Mutations in a minibinder designed against a PaaI family thioesterase

Target, a PaaI family thioesterase from Candidatus Lokiarchaeota archaeon: MDSNSELNKPNYINNMWLGNCFACSSTNKRGLKMKFFYDKEGISSRLKLHEDFCGFEGIAHGGIIATILDEIGAWTIFACLKKLAVTQDSRIKYLKPVYTNQLLKAEGKIINQNNTIITTHSIIKDDKSNILAECKNKWLCVSSEALAKISNIDIDRINKMVNRALETL

Starting binder, 85 residues: GLSEEEKQKLTKKLSKEMIQNTKDLLSSNESEEDIEESFKFMMTLMDQEIYKQVKEYFENSDEKEIAERALKYMDLFYDEVLKNR

Folding the sequences together gives this model.
Amino acid sequence: MDSNSELNKPNYINNMWLGNCFACSSTNKRGLKMKFFYDKEGISSRLKLHEDFCGFEGIAHGGIIATILDEIGAWTIFACLKKLAVTQDSRIKYLKPVYTNQLLKAEGKIINQNNTIITTHSIIKDDKSNILAECKNKWLCVSSEALAKISNIDIDRINKMVNRALETL
Amino acid sequence: GLSEEEKQKLTKKLSKEMIQNTKDLLSSNESEEDIEESFKFMMTLMDQEIYKQVKEYFENSDEKEIAERALKYMDLFYDEVLKNR
């Protein structure tokens, strides 16, 4: 994220999701604090990984790359389809090294869907548009009630979070 | 927490959702292998009472082909996914 001026752009998705998500929460001190924008036929996010997110020194941890790819996929579904979904399957290809402190762009789009199963494709690119990693995710759609049951979180709290987030799309 | 009446209403609602998700999955044009994997994953989201209600629905369904496939998968994965939960 370069500056707060990007957060005033009309394609910014003002994230009102009030959780402690490692990937998208602005208040998770140890998290990635990803921000999302409508972009072409899907969703994008620009970020630079702090050196603390390394695997080998200077190289972003593969698990962090997987987190970025999963989160962009989930937000693509939520923002474009207004559905909640949980990850069933992820197939990731690590094509080129991703470095800490490197300027990255993550992009996600819907490949296929029905009422229950959604497939997304996500990529991470450098500032020259070279594809560094990609992921094909399969997702199972869930209701707020199913999510509350899975998480053991109060349904009223889940509904508040979901409704607030939907209002800000 | 929830009262017993509230728990029963939630279970009934989730069971109806799982029934519809089952129909959608089994009516898809996915490969049988992919359907099987997705069905097994969906079963991890059930508890014993939801499983019972979904099974009862398909045992009494006049949609015979979908019901037969649903019951087959439910029986196939019960031990791995739901037994002892």

The site on the target ran from strand residues (including V86, T87, Q88, I117, K138 and L140) through neighbouring loops (N114 to T116, V142 and S143) to a helix bearing E145, A146, K149 and I150. Below, residues numbered 86 or higher belong to the target, and lower numbers to the binder.

In the starting design, binder helix 1 ran from the target helix to T116, helix 2 lay across the strands, and the following loop and helix 3 reached K149. All structures and binding changes described here were predicted by computation, and none was measured. Each mutant was made from and compared with the template, meaning the best design so far, initially the starting binder.

1. E17→V, L25→F and M42→E together appeared to impair predicted binding. In the template, E17 hydrogen-bonded to target S143, L25 grazed I117, and M42 rested against L140. The mutant could not be placed reliably on the target, so its contacts were unknown. A carboxylate beside the nonpolar L140 was a plausible cost, but no mutation was tested separately. None was kept.

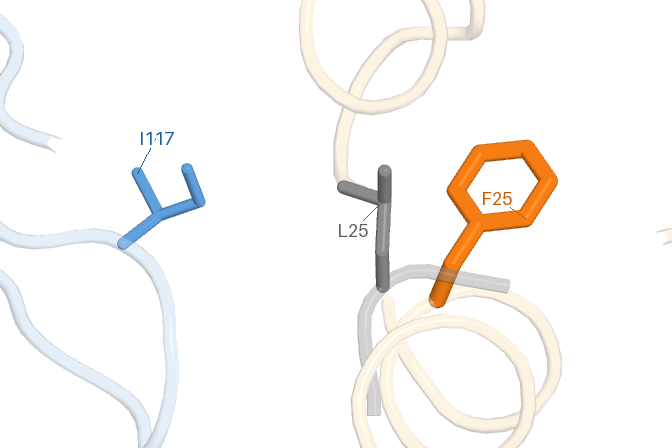
L25→F beside target I117, overlaid on the template's pose, with the old side chain gray, the new one orange and the target blue. Throughout, dashed lines are the polar contacts of just the one model drawn; the text follows the consensus of the predictions, so the two can differ.

2. Relative to the template, D47→Y made the design a poorer predicted binder. D47, in the loop after helix 2, had lain against target K149 and formed a salt bridge with it. The mutant had no dependable bound model. Tyrosine is bulkier and uncharged, so losing the ion pair was a likely cause. D47 stayed.

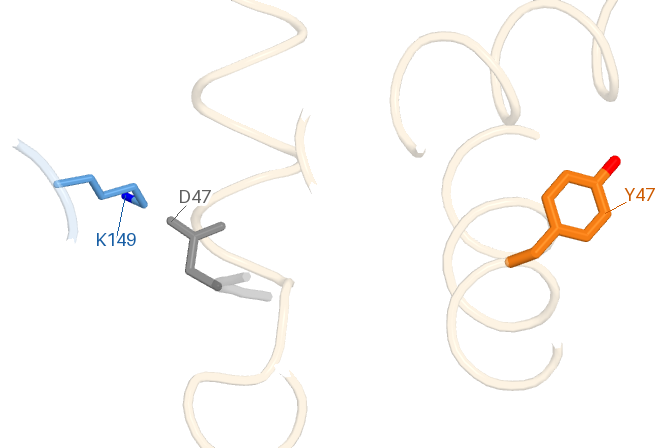
D47→Y beside target K149, overlaid on the template's pose.

3. The mutant carrying L10→S, L14→M and E17→R was computed to be probably a weaker binder than the template. On helix 1, L10 had touched target E145, L14 had covered E145, A146 and K149, and E17 had hydrogen-bonded to S143 while close to the like-charged E145. Arginine could in principle have relieved that repulsion, but no convincing complex emerged. Losing the leucine contacts or the hydrogen bond may have mattered more. The set was dropped.

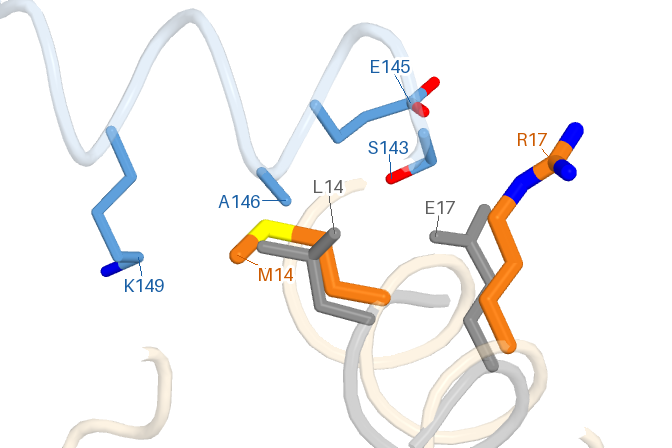
L14→M and E17→R with target S143, E145, A146 and K149.

4. For F41→Y against the template, the prediction came out worse. F41, on helix 2, had spread its ring over target V86, T87, Q88 and L140. Tyrosine adds only a hydroxyl, yet the binding geometry became uncertain, suggesting that the patch lacked room or a partner for that polar group. F41 was retained.

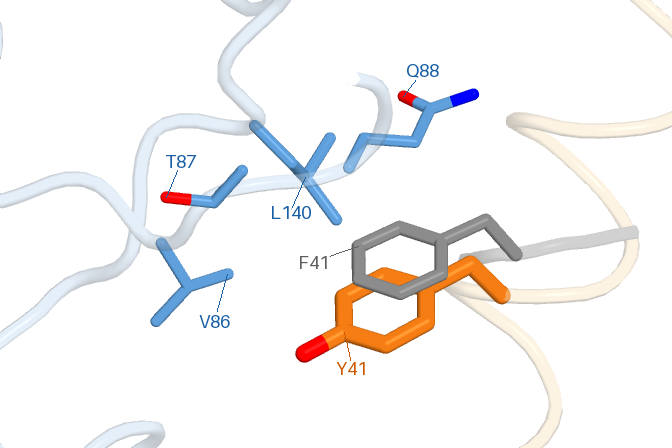
F41→Y with target V86, T87, Q88 and L140.

5. With L14→I, E17→A and N21→D in place, modelled binding was weaker than for the template. The mutations reshaped the side chain facing target E145, A146 and K149, removed the group bonded to S143, and charged the residue that had hydrogen-bonded to T116. Any of these could have loosened helix 1, and without a trustworthy complex the causes could not be separated. The template stood.

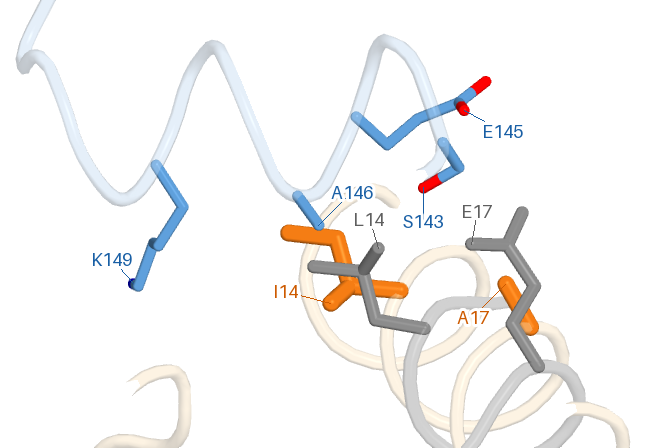
L14→I and E17→A with target S143, E145, A146 and K149.

6. For the E37→T, S38→F and F41→V mutant, predicted affinity stayed about level with the template. Position 37 only brushed target Q88 before and after. V41 still met Q88 and L140 but no longer reached V86 or T87. F38 exchanged serine's hydrogen bond to Q88 for broad contact with Q88, I117, K138 and L140, and binder D24 settled against T116. A gain at one point on helix 2 may have offset a loss at another. The mutations were not carried forward.

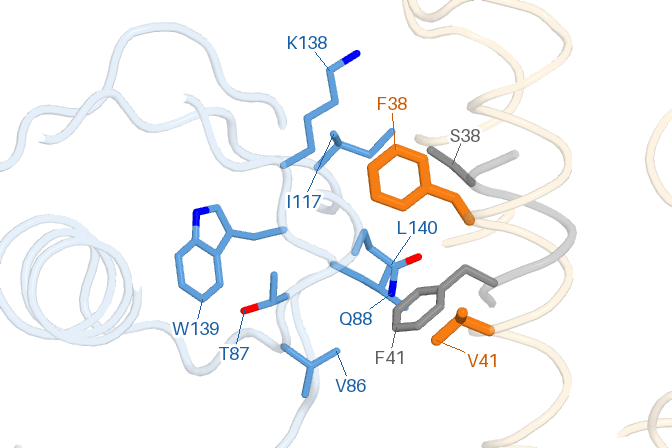
S38→F and F41→V with target V86, T87, Q88, I117, K138 and L140.

7. F41→V alone appeared to impair binding in the prediction. With the ring that had covered target V86, T87, Q88 and L140 gone, the binder found no well-defined placement. Together with mutant 4, this suggested a need for both the size and the nonpolar edge of phenylalanine. It also implied that the other mutations in mutant 6 had compensated, more likely S38→F given its new contacts. F41 stayed.

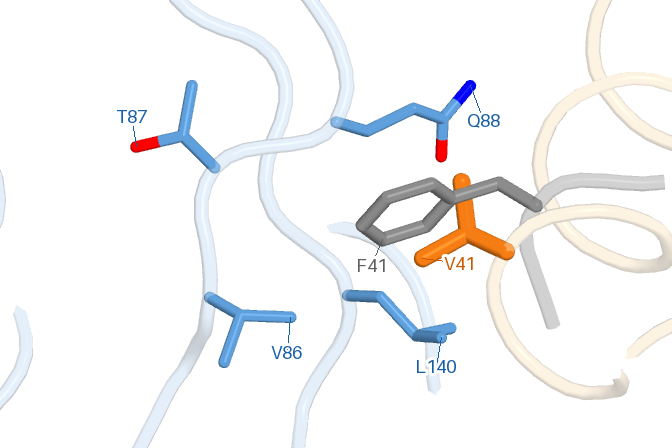
F41→V with target V86, T87, Q88 and L140.

8. Relative to the template, K13→Y, L25→W and S28→G gave a poorer modelled binder. K13, on helix 1, had formed a salt bridge with target E145, while L25 and the loop residue S28 had only skimmed I117 and N114, respectively. The mutant's contacts could not be established. The lost charge, the bulky tryptophan and a more flexible loop were all possible causes, and the set was discarded.

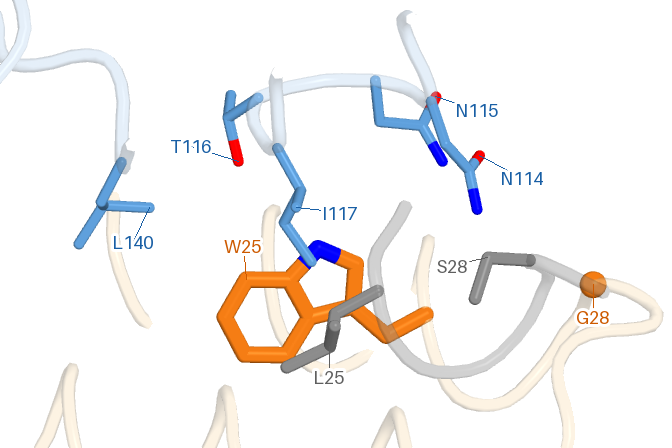
L25→W and S28→G with target N114, N115, T116, I117 and L140.

9. Versus the template, the L45→F mutant was predicted to be the stronger binder by a wide margin. L45, late in helix 2, had touched target L140 and I150. Phenylalanine kept both and also reached V86 and V142, apparently filling more of the hydrophobic patch between the target's strands and helix. The gain came despite the loss of the salt bridge from binder D34 to target K138. This mutant became the template.

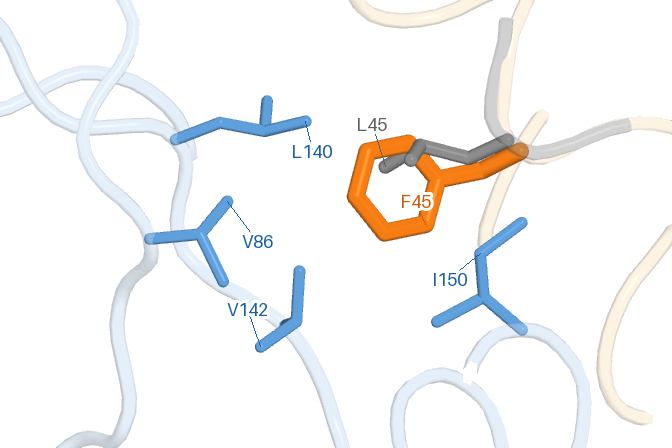
L45→F with target V86, L140, V142 and I150.

10. E37→N, set against the new template, was computed to be worse. E37, on helix 2, had sat near the like-charged target D89, whereas asparagine made only glancing contact with Q88. The D34 salt bridge to target K138 returned, but F45 lost contact with V86. The charge changes looked favourable, so poorer seating of F45 was a tentative explanation. E37 was kept.

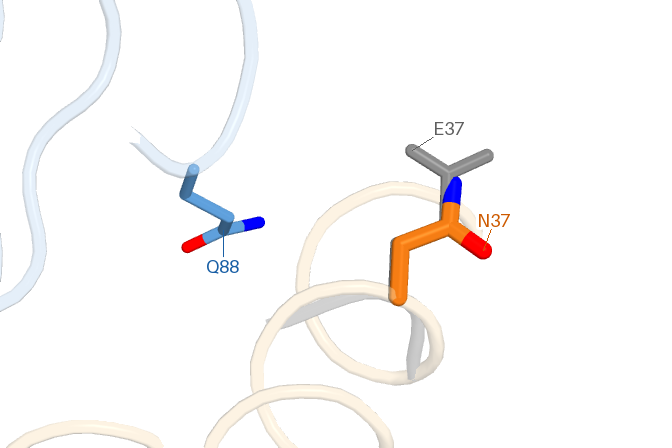
E37→N beside target Q88.

11. With K13→N in place, binding was expected to be weaker than for the template. Lysine had lain along target E145 and paired with its charge, while the short, neutral asparagine made no lasting contact. Binder E17 gained a hydrogen bond to the backbone of target S143, which seemingly did not make up the difference. K13 stayed.

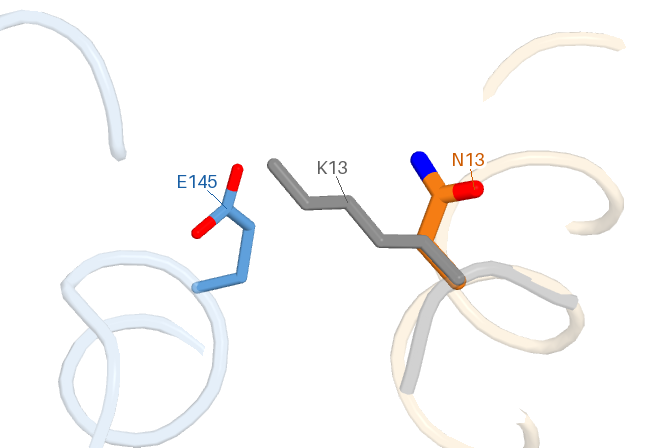
K13→N beside target E145.

12. For the E30→D mutant, computed affinity stayed roughly level with the template. E30, in the loop between helices 1 and 2, had formed a salt bridge with target K138, and the shorter aspartate had no persistent partner in this model. That ion pair therefore seemed to contribute little, as is common for salt bridges exposed to water. The template was unchanged.

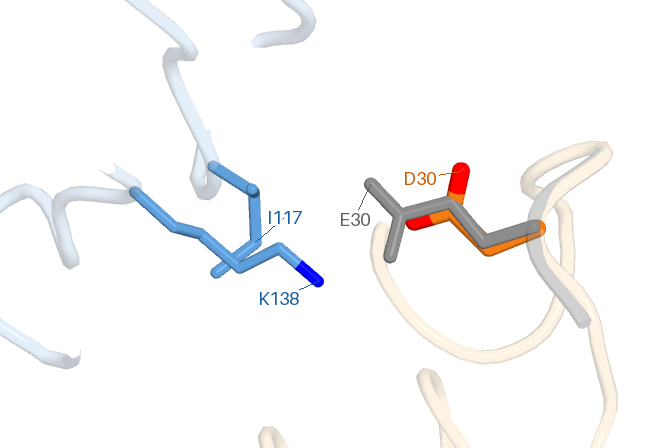
E30→D with target I117 and K138.

13. I19→T, E37→D and Q53→D together appeared to impair modelled binding. Positions 19 (helix 1) and 53 (helix 3) had no stable contact with the target in either form. D37 was no longer close to target D89 and just grazed Q88, and D34 regained its salt bridge to K138. These contacts did not explain the decline. The set was dropped.

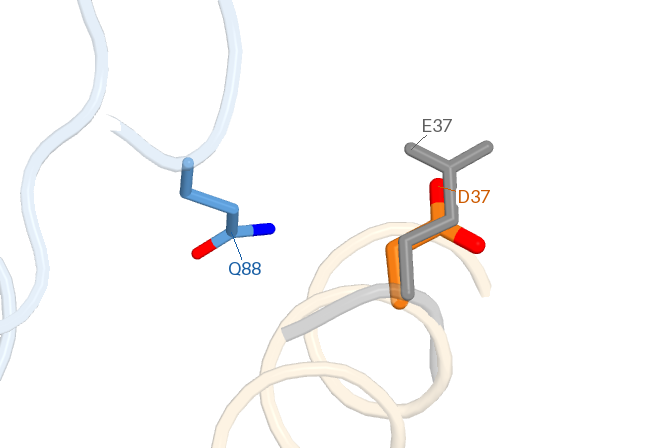
E37→D beside target Q88.

14. Relative to the template, D62→K gave an about equivalent predicted binder. This loop position lay away from the interface, and neither side chain engaged the target, consistent with the charge reversal having little effect. It was not carried forward.

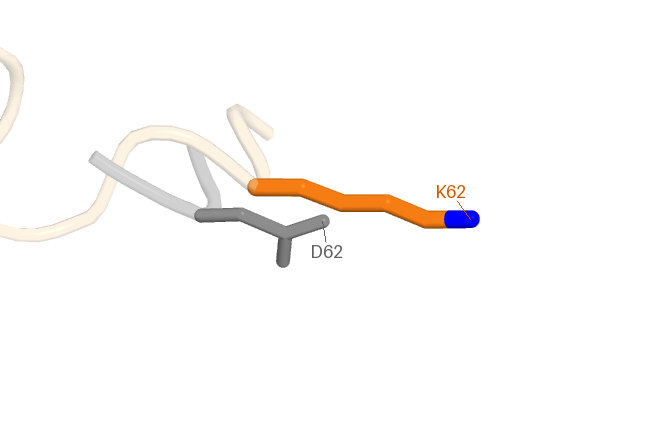
D62→K, with no target residue close enough to be drawn.

15. Versus the template, the K13→M mutant was probably the weaker binder, according to the prediction. Methionine still lay against target E145 but could not form the salt bridge. Binder E17 gained a hydrogen bond to the S143 backbone and was no longer close to E145, while F45 lost contact with V142. Read with mutant 11, this suggested that position 13 needed lysine's charge, and that similar length was not enough. K13 was retained.

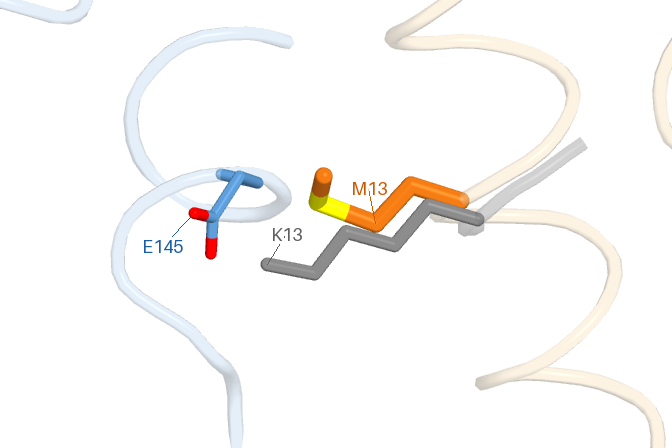
K13→M beside target E145.

16. For L10→E, E37→D and F45→Y against the template, the prediction was far worse. L10 had rested on target E145, whereas glutamate made only marginal contact with E145 and K149. D37 again left the vicinity of D89 and brushed Q88. Y45 met the same V86, L140, V142 and I150 as phenylalanine. Burying a hydroxyl among those nonpolar residues may have been costly, as may placing an acid near E145, but neither was isolated. None of the mutations was kept.

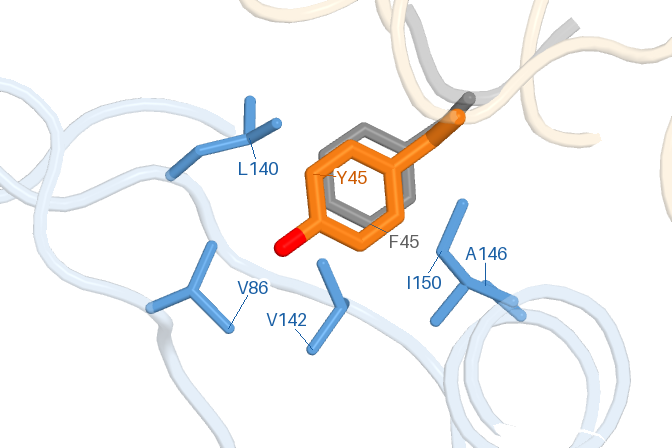
F45→Y with target V86, L140, V142, A146 and I150.

17. With I19→T, E30→D and S38→M in place, predicted binding was much stronger than for the template. Methionine replaced serine's hydrogen bond to target Q88 with contact across Q88, I117, K138 and L140, as F38 had in mutant 6. T19 stayed clear of the target, and this time D30 preserved the salt bridge to K138. On helix 1, D24 gained a backbone hydrogen bond with target N114 and closer contact with T116, and L25 came to rest on I117. S38→M was the likeliest source of the gain, since E30→D alone had been neutral and position 19 made no contact, but it was not tested by itself. All three mutations entered the template.

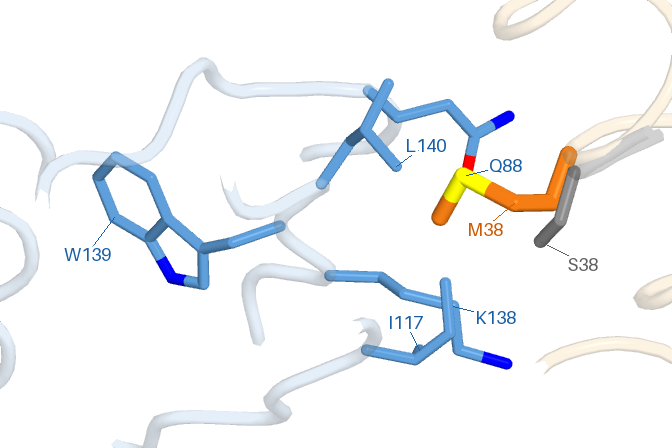
S38→M with target Q88, I117, K138, W139 and L140.

18. For the M38→R mutant, predicted affinity fell sharply relative to the template. Arginine still touched target Q88 and I117 and formed a salt bridge with D89, but it gave up methionine's packing against L140 and K138 and brought its own positive charge near that lysine. Along helix 2, D34 lost its salt bridge to K138, F41 lost T87, and F45 lost V86. A cation here seemed to unsettle the helix's fit by more than the new ion pair could repay. M38 stayed.

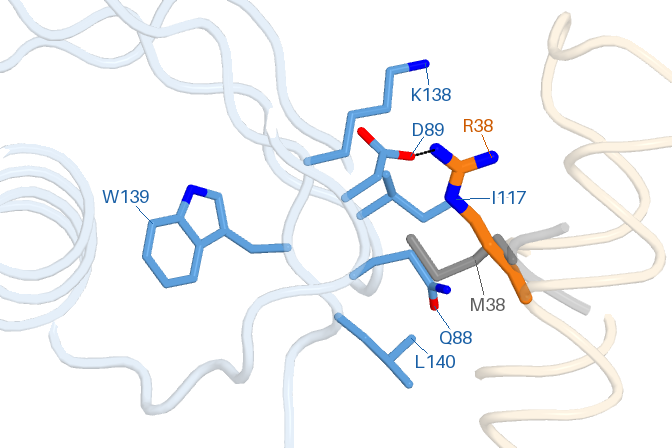
M38→R with target Q88, D89, I117, K138, W139 and L140.

The best design was mutant 17, which carried I19→T, E30→D, S38→M and L45→F. It was predicted to bind far better than the starting design, and its interface was modelled with confidence.

Final binder: GLSEEEKQKLTKKLSKEMTQNTKDLLSSNDSEEDIEEMFKFMMTFMDQEIYKQVKEYFENSDEKEIAERALKYMDLFYDEVLKNR

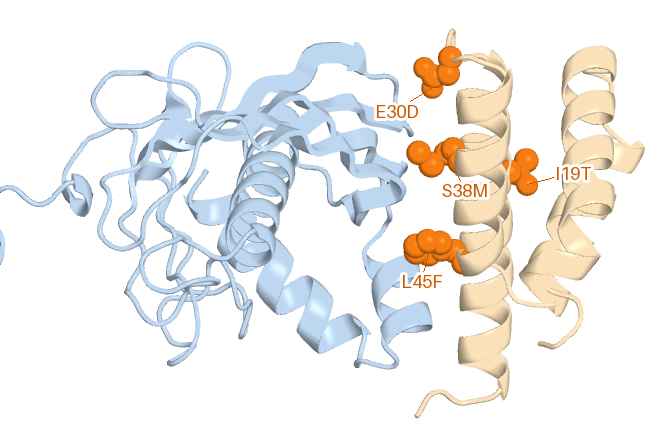
The whole final complex, with the target pale blue, the binder pale orange and the side chains that differ from the start as orange spheres.

For this target, the predictions favoured a nonpolar face on binder helix 2, gathered around target L140. That meant phenylalanine at 45 reaching V86, V142 and I150, phenylalanine at 41 over V86, T87 and Q88, and a large uncharged side chain such as methionine at 38 reaching I117 and K138, with M42 alongside. Around this core they favoured charges complementary to the target helix, with binder K13 facing E145 and D47 facing K149. The best design also kept L10 and L14 against that helix and hydrogen bonds from E17, N21 and D24 to the target's loops, although none of these was tested singly.

The predictions argued against valine or tyrosine at 41, arginine at 38, and neutral replacements for K13 or D47. Tyrosine at 45 and acids at 10 or 42 were suspect, though seen only in combinations. E37 was best left alone despite its nearness to target D89. Salt bridges to target K138 or D89 appeared to be worth less than a well-filled hydrophobic patch.